The starting design was an antibody Fv directed against a DUF1659 domain-containing protein from Bacillota. All structures and outcomes described here are computational predictions, and none came from an assay.

Target sequence: MAMENVKEKLALKLELDGGMVNGKQKILSKTFSQIKTTADDGNLHTAAKTIANLQQKSLLKVQKVETTTLINQ

Starting design: VH: EVKLVESEGGLVQPGSSMKFSCTASGFTSTKYLDAWVRQVPGKGLEWVANIINDGILADYLDSLKSRFIISRDNAKNILYLQMSSLKSEDTATYYCARQVSKKGFDYWGQGTTLTVSS VL: DIVMTQSQKFMSTSVGDRVSVTCKASQNIGNNLAWYQQKPGQSPKALIYSASNRQSGVPDRFTGSGSGTDFTLTINNVQSEDLAYFCQQGDVTDWTFGGGTKLEIK

The predicted pose of the binder on its target:
Amino acid sequence: MAMENVKEKLALKLELDGGMVNGKQKILSKTFSQIKTTADDGNLHTAAKTIANLQQKSLLKVQKVETTTLINQ
Amino acid sequence: EVKLVESEGGLVQPGSSMKFSCTASGFTSTKYLDAWVRQVPGKGLEWVANIINDGILADYLDSLKSRFIISRDNAKNILYLQMSSLKSEDTATYYCARQVSKKGFDYWGQGTTLTVSS
Amino acid sequence: DIVMTQSQKFMSTSVGDRVSVTCKASQNIGNNLAWYQQKPGQSPKALIYSASNRQSGVPDRFTGSGSGTDFTLTINNVQSEDLAYFCQQGDVTDWTFGGGTKLEIK
């Protein structure tokens, strides 16, 4: 019995080091939505690194958020 | 000698669609972030959308994301802005701009004017 | 959303004057502030990044200062007319612009 899975949505969440503000580490968060579900994980991480490097900030976390519909057929 | 050149603007009716292009030349950096920025007559500048060089990550002003699409043709080094369901409030001069470092948007096109009028 | 406010939309001045253009952020943005110049009929030109750093080729008569919420672009020896100056904040693609300040030079 094979499952037919349909990838509905793909989003990428980035966290960058924003430096110290008022004695606390500031975390810069950004979510990019509506990414093609066929996007390659390596290319997604490279893209996140590009954004961090352009801002000269450390990339702390890159998360892929995927919604998949499970269909039994 | 990086140069950005927007396509010709136009006069369109409300509800119409329009697509702008921006051709980049003379650019040596392979990592960059492109943006569309618009200026309504007599008002300041408003960020519209941006996209990284490989076209994978894009972001939009929240009020525009349902109607505007930013994209790239990397083989031709062209940035696009597809605009649909245009409203009179979209009347503006549209600039393409490029960021290649933390210095922000150092490179700007000359601007192209969209007029949405009935 | 971070709102950038330039309270003076117009400022009268003369060639040779010193003027200060102000910009206020609705919350603490550290030094993540840029200044742009725009002449009539032209695209914006970057002047200042990170609140106080001049872009290449920008004369030292332009000085950026401030941090947190209150920022100033000081222009010594004003030399042009009908120039507009606007501020812009941004971290990681969330950029917003001030409404602009136009110098009217007599």

Binder residues are marked HC (heavy chain) or LC (light chain) and numbered sequentially along each chain; unmarked residues belong to the target.

In CDR-H2, HC Leu57 lay against a hydrophobic patch formed by Leu12, Phe32, Ile35 and Ala47, while HC Ile52 and HC Ile56 rested on the helix running from Asn43. CDR-H3 reached Leu54, Gln55 and Gln56. On the target's strands, LC Val92 contacted Leu16, Leu28 and Lys30, LC Asp91 formed a salt bridge with Lys26, and HC Asp59 and LC Asp94 both paired with Lys30.

## Step 1: HC 57 and LC 94

HC p.Leu57Lys + LC p.Asp94Gly was expected to hurt binding severely. No reliable pose emerged, so new contacts could not be assigned. The mutations put a charge where leucine had met the hydrophobic patch and removed a salt bridge to Lys30; either could have been costly.

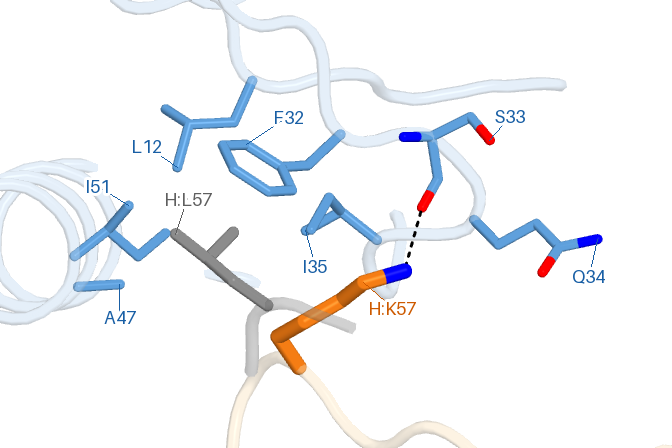
HC p.Leu57Lys beside Leu12, Phe32, Ile35 and Ala47, with the old side chain gray, the new one orange and target residues blue. In every panel, a dashed line is a polar contact in that particular model; the discussion ignores those that don't recur across predictions.

## Step 2: HC 32 and HC 101

With HC p.Tyr32Ile + HC p.Ser101Val, the change was expected to hurt binding greatly. Both positions, in CDR-H1 and CDR-H3, only grazed Leu54 before and after, and HC Ile32 also brushed Thr50. These contacts did not explain the loss.

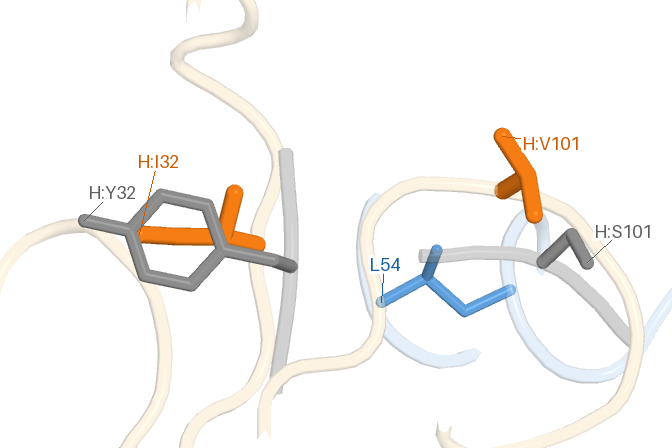
HC p.Tyr32Ile + HC p.Ser101Val near Leu54.

## Step 3: HC 33 and HC 57

HC p.Leu33Ile + HC p.Leu57Asp was also expected to hurt badly. The complex could not be modelled with confidence. HC Leu33 had only skimmed Leu54, so the likelier cause was the carboxylate at HC 57, which would be costly to bury among nonpolar side chains.

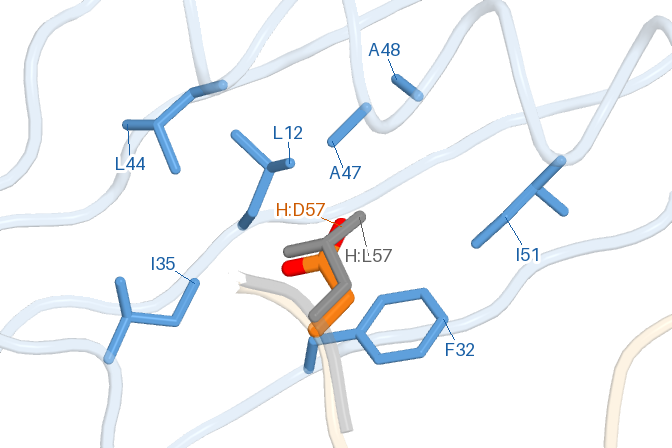
HC p.Leu57Asp, overlaid on the earlier design's pose, beside Leu12, Phe32, Ile35 and Ala47.

## Step 4: HC 57 and HC 59

The pair HC p.Leu57Tyr + HC p.Asp59Gln was expected to hurt substantially. Tyrosine kept Phe32 and Ile35 but lost Leu12 and Ala47, while neutral glutamine gave up the Lys30 salt bridge and found no stable partner. The pose shifted, suggesting that the larger ring fitted poorly, the lost charge pair loosened the interface, or both.

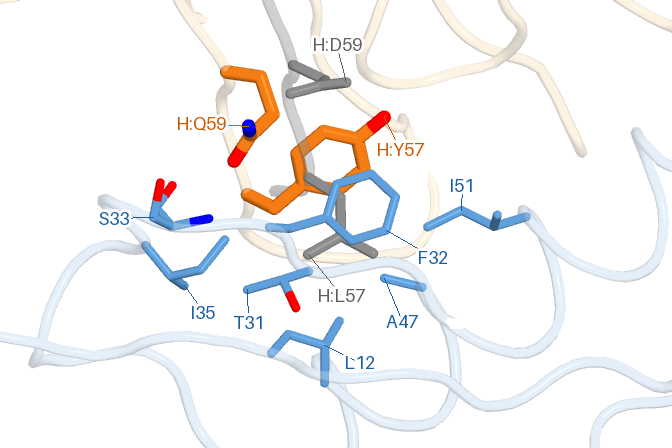
HC p.Leu57Tyr + HC p.Asp59Gln with Leu12, Phe32, Ile35 and Ala47.

## Step 5: HC 52 and LC 92

HC p.Ile52Met + LC p.Val92Asp was expected to hurt by a wide margin. Methionine kept Ile51 and traded Ala47 for Thr50. In CDR-L3, aspartate made a backbone hydrogen bond to Gln55 but lost valine's packing against Leu16, Leu28 and Lys30, plausibly the greater cost.

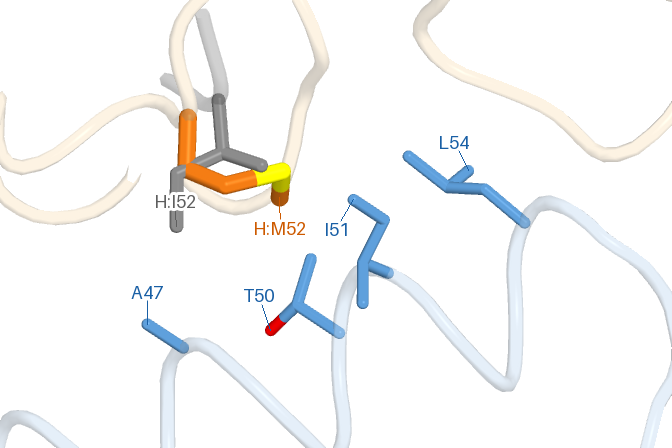
HC p.Ile52Met beside Ala47, Thr50, Ile51 and Leu54.

## Step 6: HC 56 and LC 32

HC p.Ile56Leu + LC p.Asn32Asp was expected to help binding, and both mutations entered the parent sequence. Leucine rested on Asn43 as isoleucine had. In CDR-L1, aspartate turned a glancing contact with Lys57 into a salt bridge. That charge pair was a plausible source of the gain, although neither mutation was tested alone.

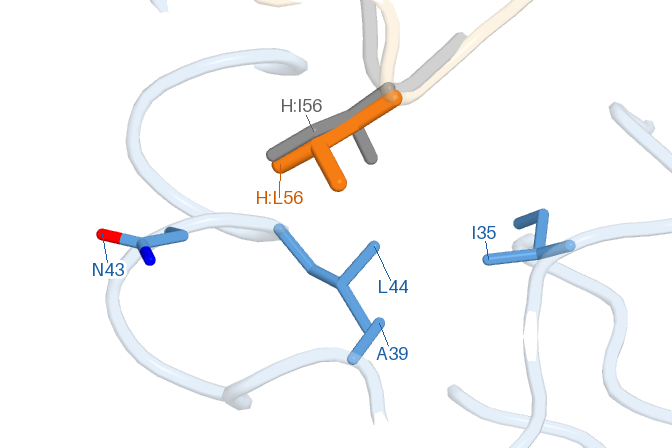
HC p.Ile56Leu beside Ile35, Ala39, Asn43 and Leu44.

## Step 7: HC 57 and HC 59

Relative to the new parent sequence, HC p.Leu57Phe + HC p.Asp59Lys was expected to hurt severely. Phenylalanine kept leucine's contacts, which now included Ile51, and added Ala48. Lysine hydrogen-bonded to the Thr31 backbone but lost the Lys30 salt bridge, and LC Asp91 paired with Lys30 instead. Charge repulsion or crowding by the ring may have outweighed the new contacts.

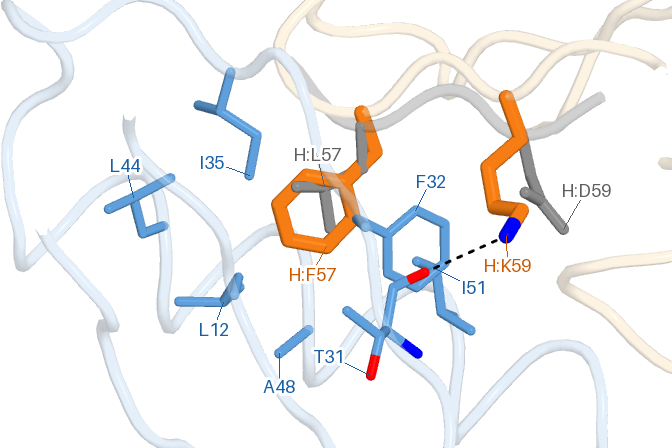
HC p.Leu57Phe + HC p.Asp59Lys with Leu12, Thr31, Phe32, Ala48 and Ile51.

## Step 8: HC 32 and HC 33

HC p.Tyr32Ile + HC p.Leu33Met was expected to make little difference and was not retained. Isoleucine stayed peripheral, while methionine reached Ile51. Gains elsewhere, including HC Lys102 contacts with Gln55, came with losses at Val21, Lys30 and Thr50. The tolerance of HC Ile32 here hinted that HC Val101 had caused the trouble in step 2, though the backgrounds differed.

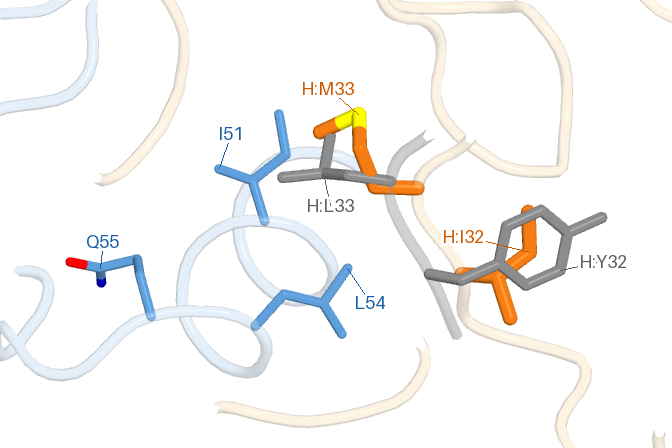
HC p.Tyr32Ile + HC p.Leu33Met near Ile51, Leu54 and Gln55.

## Step 9: HC 32 and HC 101

The combination HC p.Tyr32Leu + HC p.Ser101His was expected to hurt binding. Both positions remained at the fringe near Leu54. HC Lys102 gained packing along Asn53 to Gln55, while packing on Val21, Leu28 and Lys30 was lost elsewhere. A larger residue at HC 101 may have disturbed CDR-H3, but the contacts gave no clear cause.

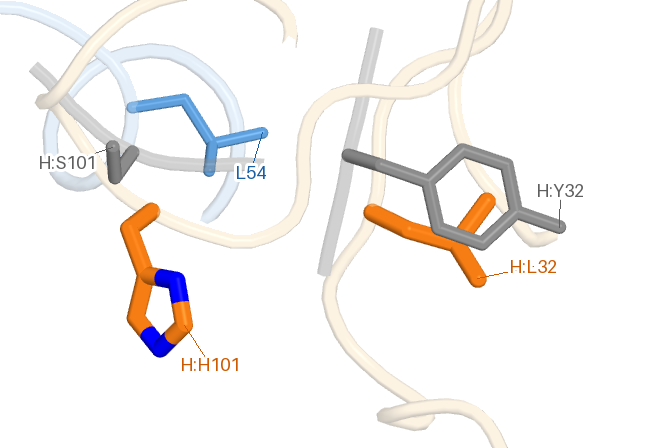
HC p.Tyr32Leu + HC p.Ser101His near Leu54.

## Step 10: HC 56 and HC 59

HC p.Leu56Gly + HC p.Asp59Ser was expected to hurt considerably. Glycine lost the Asn43 contact and merely brushed Ile35. Serine still touched Phe32 but offered Lys30 only a hydrogen bond in place of the salt bridge. Lost packing and weaker electrostatics probably both contributed.

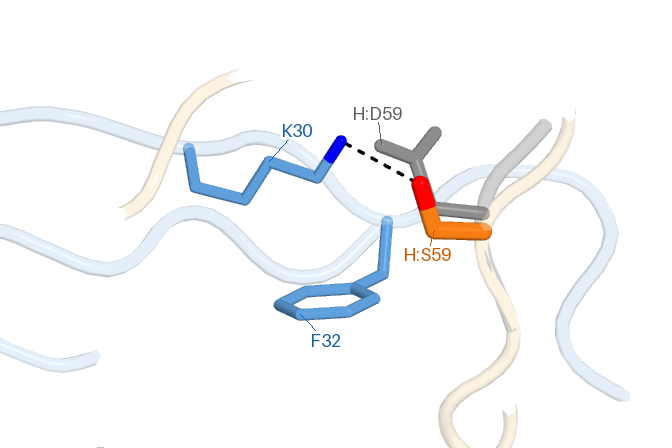
HC p.Asp59Ser beside Lys30 and Phe32.

## Step 11: HC 31 and HC 53

HC p.Lys31Ser + HC p.Asn53His was expected to leave binding about unchanged, and the parent sequence stood. The short serine relinquished lysine's packing on Thr50, which histidine took up from CDR-H2. One contact may simply have replaced the other.

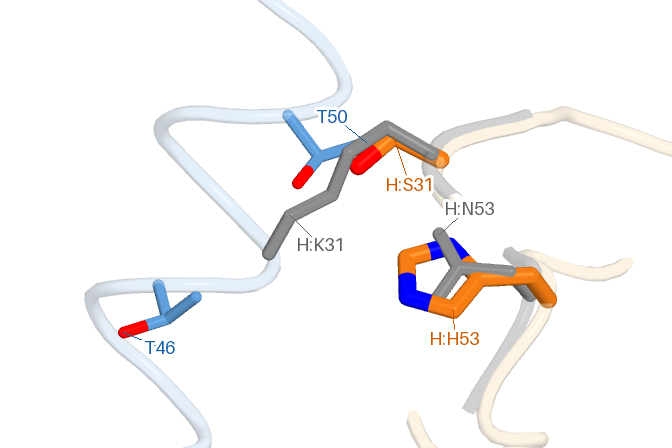
HC p.Lys31Ser + HC p.Asn53His beside Thr46 and Thr50.

## Step 12: HC 31 and HC 57

Together, HC p.Lys31Tyr + HC p.Leu57Ala were expected to hurt greatly. Tyrosine preserved the Thr50 contact, whereas alanine kept only Phe32 and lost Leu12, Ile35, Ala47 and Ile51. A methyl group was probably too small to cover the patch.

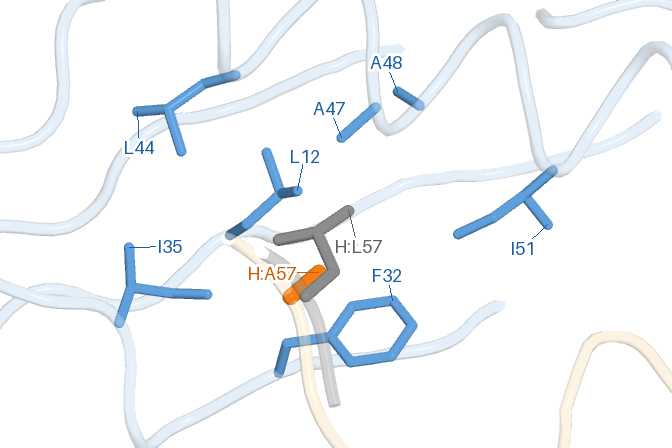
HC p.Leu57Ala with Leu12, Phe32, Ile35, Ala47 and Ile51.

## Step 13: HC 33 and HC 56

HC p.Leu33Gly + HC p.Leu56Met was expected to hurt badly. Methionine kept Asn43 and added Leu44, and glycine grazed Leu54 as leucine had, so target contacts did not account for the result. Removing the HC 33 side chain may have left the binder's own loops less well supported.

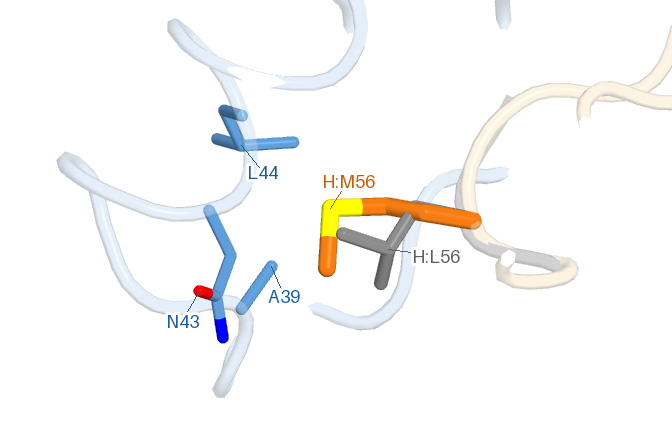
HC p.Leu56Met beside Ala39, Asn43 and Leu44.

## Step 14: HC 57 and LC 91

For HC p.Leu57Phe + LC p.Asp91Lys, the substitutions were expected to hurt severely. Phenylalanine extended its reach to Leu14 and Ala48, but lysine lost aspartate's packing on Leu28 and brought positive charge to a lysine-rich surface. As in step 7, the ring came with a charge reversal, so its own effect remained unresolved.

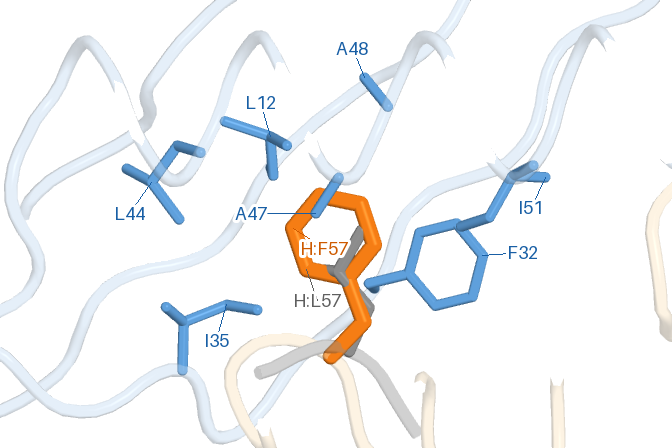
HC p.Leu57Phe with Leu12, Phe32, Ile35, Ala48 and Ile51.

## Step 15: HC 52 and LC 90

HC p.Ile52Thr + LC p.Gly90Ala was expected to help, and this variant became the parent sequence. The smaller threonine kept Ile51 while releasing Ala47 and Thr50, and alanine, like glycine, only skimmed Gln55. LC Thr93 gained Leu28, and HC Lys31 lost Thr50. The contacts did not readily explain the benefit; reduced crowding at the helix or a stiffer CDR-L3 were possibilities.

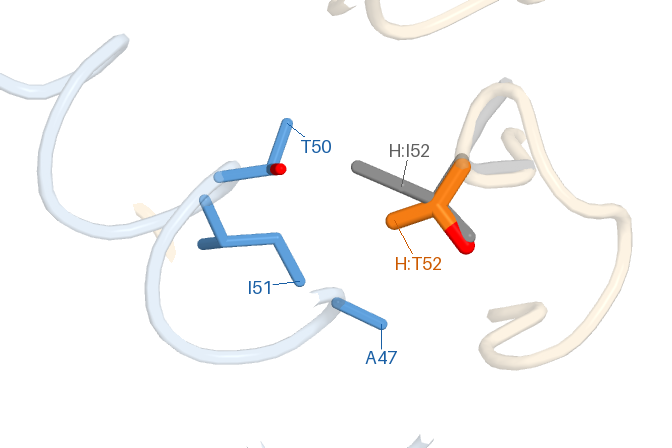
HC p.Ile52Thr beside Ala47, Thr50 and Ile51.

## Step 16: HC 58 and LC 32

HC p.Ala58Phe + LC p.Asp32Glu was expected to have little effect and was not carried forward. Alanine had lightly touched Phe32, whereas phenylalanine lay against Gln34. Glutamate preserved the Lys57 salt bridge, suggesting that charge mattered more than length at LC 32.

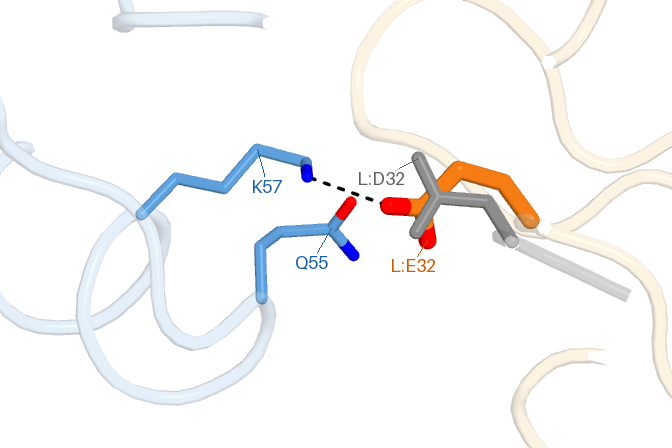
LC p.Asp32Glu beside Gln55 and Lys57.

## Final design and target preferences

The best design came from step 15 and carried HC p.Ile52Thr + HC p.Ile56Leu + LC p.Asn32Asp + LC p.Gly90Ala. It was predicted to bind far better than the starting design, with a confidently modelled interface.

Final design: VH: EVKLVESEGGLVQPGSSMKFSCTASGFTSTKYLDAWVRQVPGKGLEWVANITNDGLLADYLDSLKSRFIISRDNAKNILYLQMSSLKSEDTATYYCARQVSKKGFDYWGQGTTLTVSS VL: DIVMTQSQKFMSTSVGDRVSVTCKASQNIGNDLAWYQQKPGQSPKALIYSASNRQSGVPDRFTGSGSGTDFTLTINNVQSEDLAYFCQQADVTDWTFGGGTKLEIK

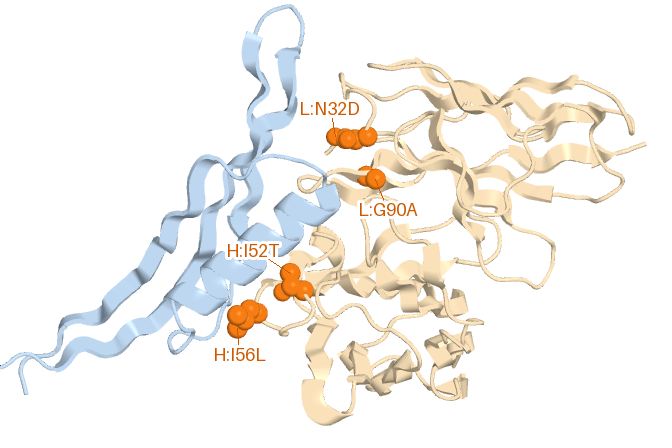
The final complex, with the target pale blue, the binder pale orange and side chains differing from the start as orange spheres.

Because mutations came in pairs, preferences at single positions were inferences. The predictions favored leucine at HC 57, against Leu12, Phe32, Ile35, Ala47 and Ile51; every variant with a charged, aromatic or very small residue there fared much worse. They favored a second nonpolar anchor in LC Val92, which finally contacted Leu16, Lys30, Phe32, Ile51 and Gln55.

Around these anchors, the predictions favored acidic partners for the target's lysines: aspartate at HC 59 for Lys30, and aspartate or glutamate at LC 32 for Lys57. Leucine at HC 56 suited Asn43 and Leu44, threonine at HC 52 sufficed for Ile51, and alanine at LC 90 accompanied that gain. LC Asp91 and LC Thr93 covered Leu28, while HC Gln99 and HC Lys102 held Leu54 and Gln56.

The predictions argued against charge at either anchor, lysine at HC 59 or LC 91, glycine at HC 33 or HC 56, and larger residues than serine at HC 101. They favored preserving the hydrophobic fit and its flanking salt bridges over adding contacts through bulk.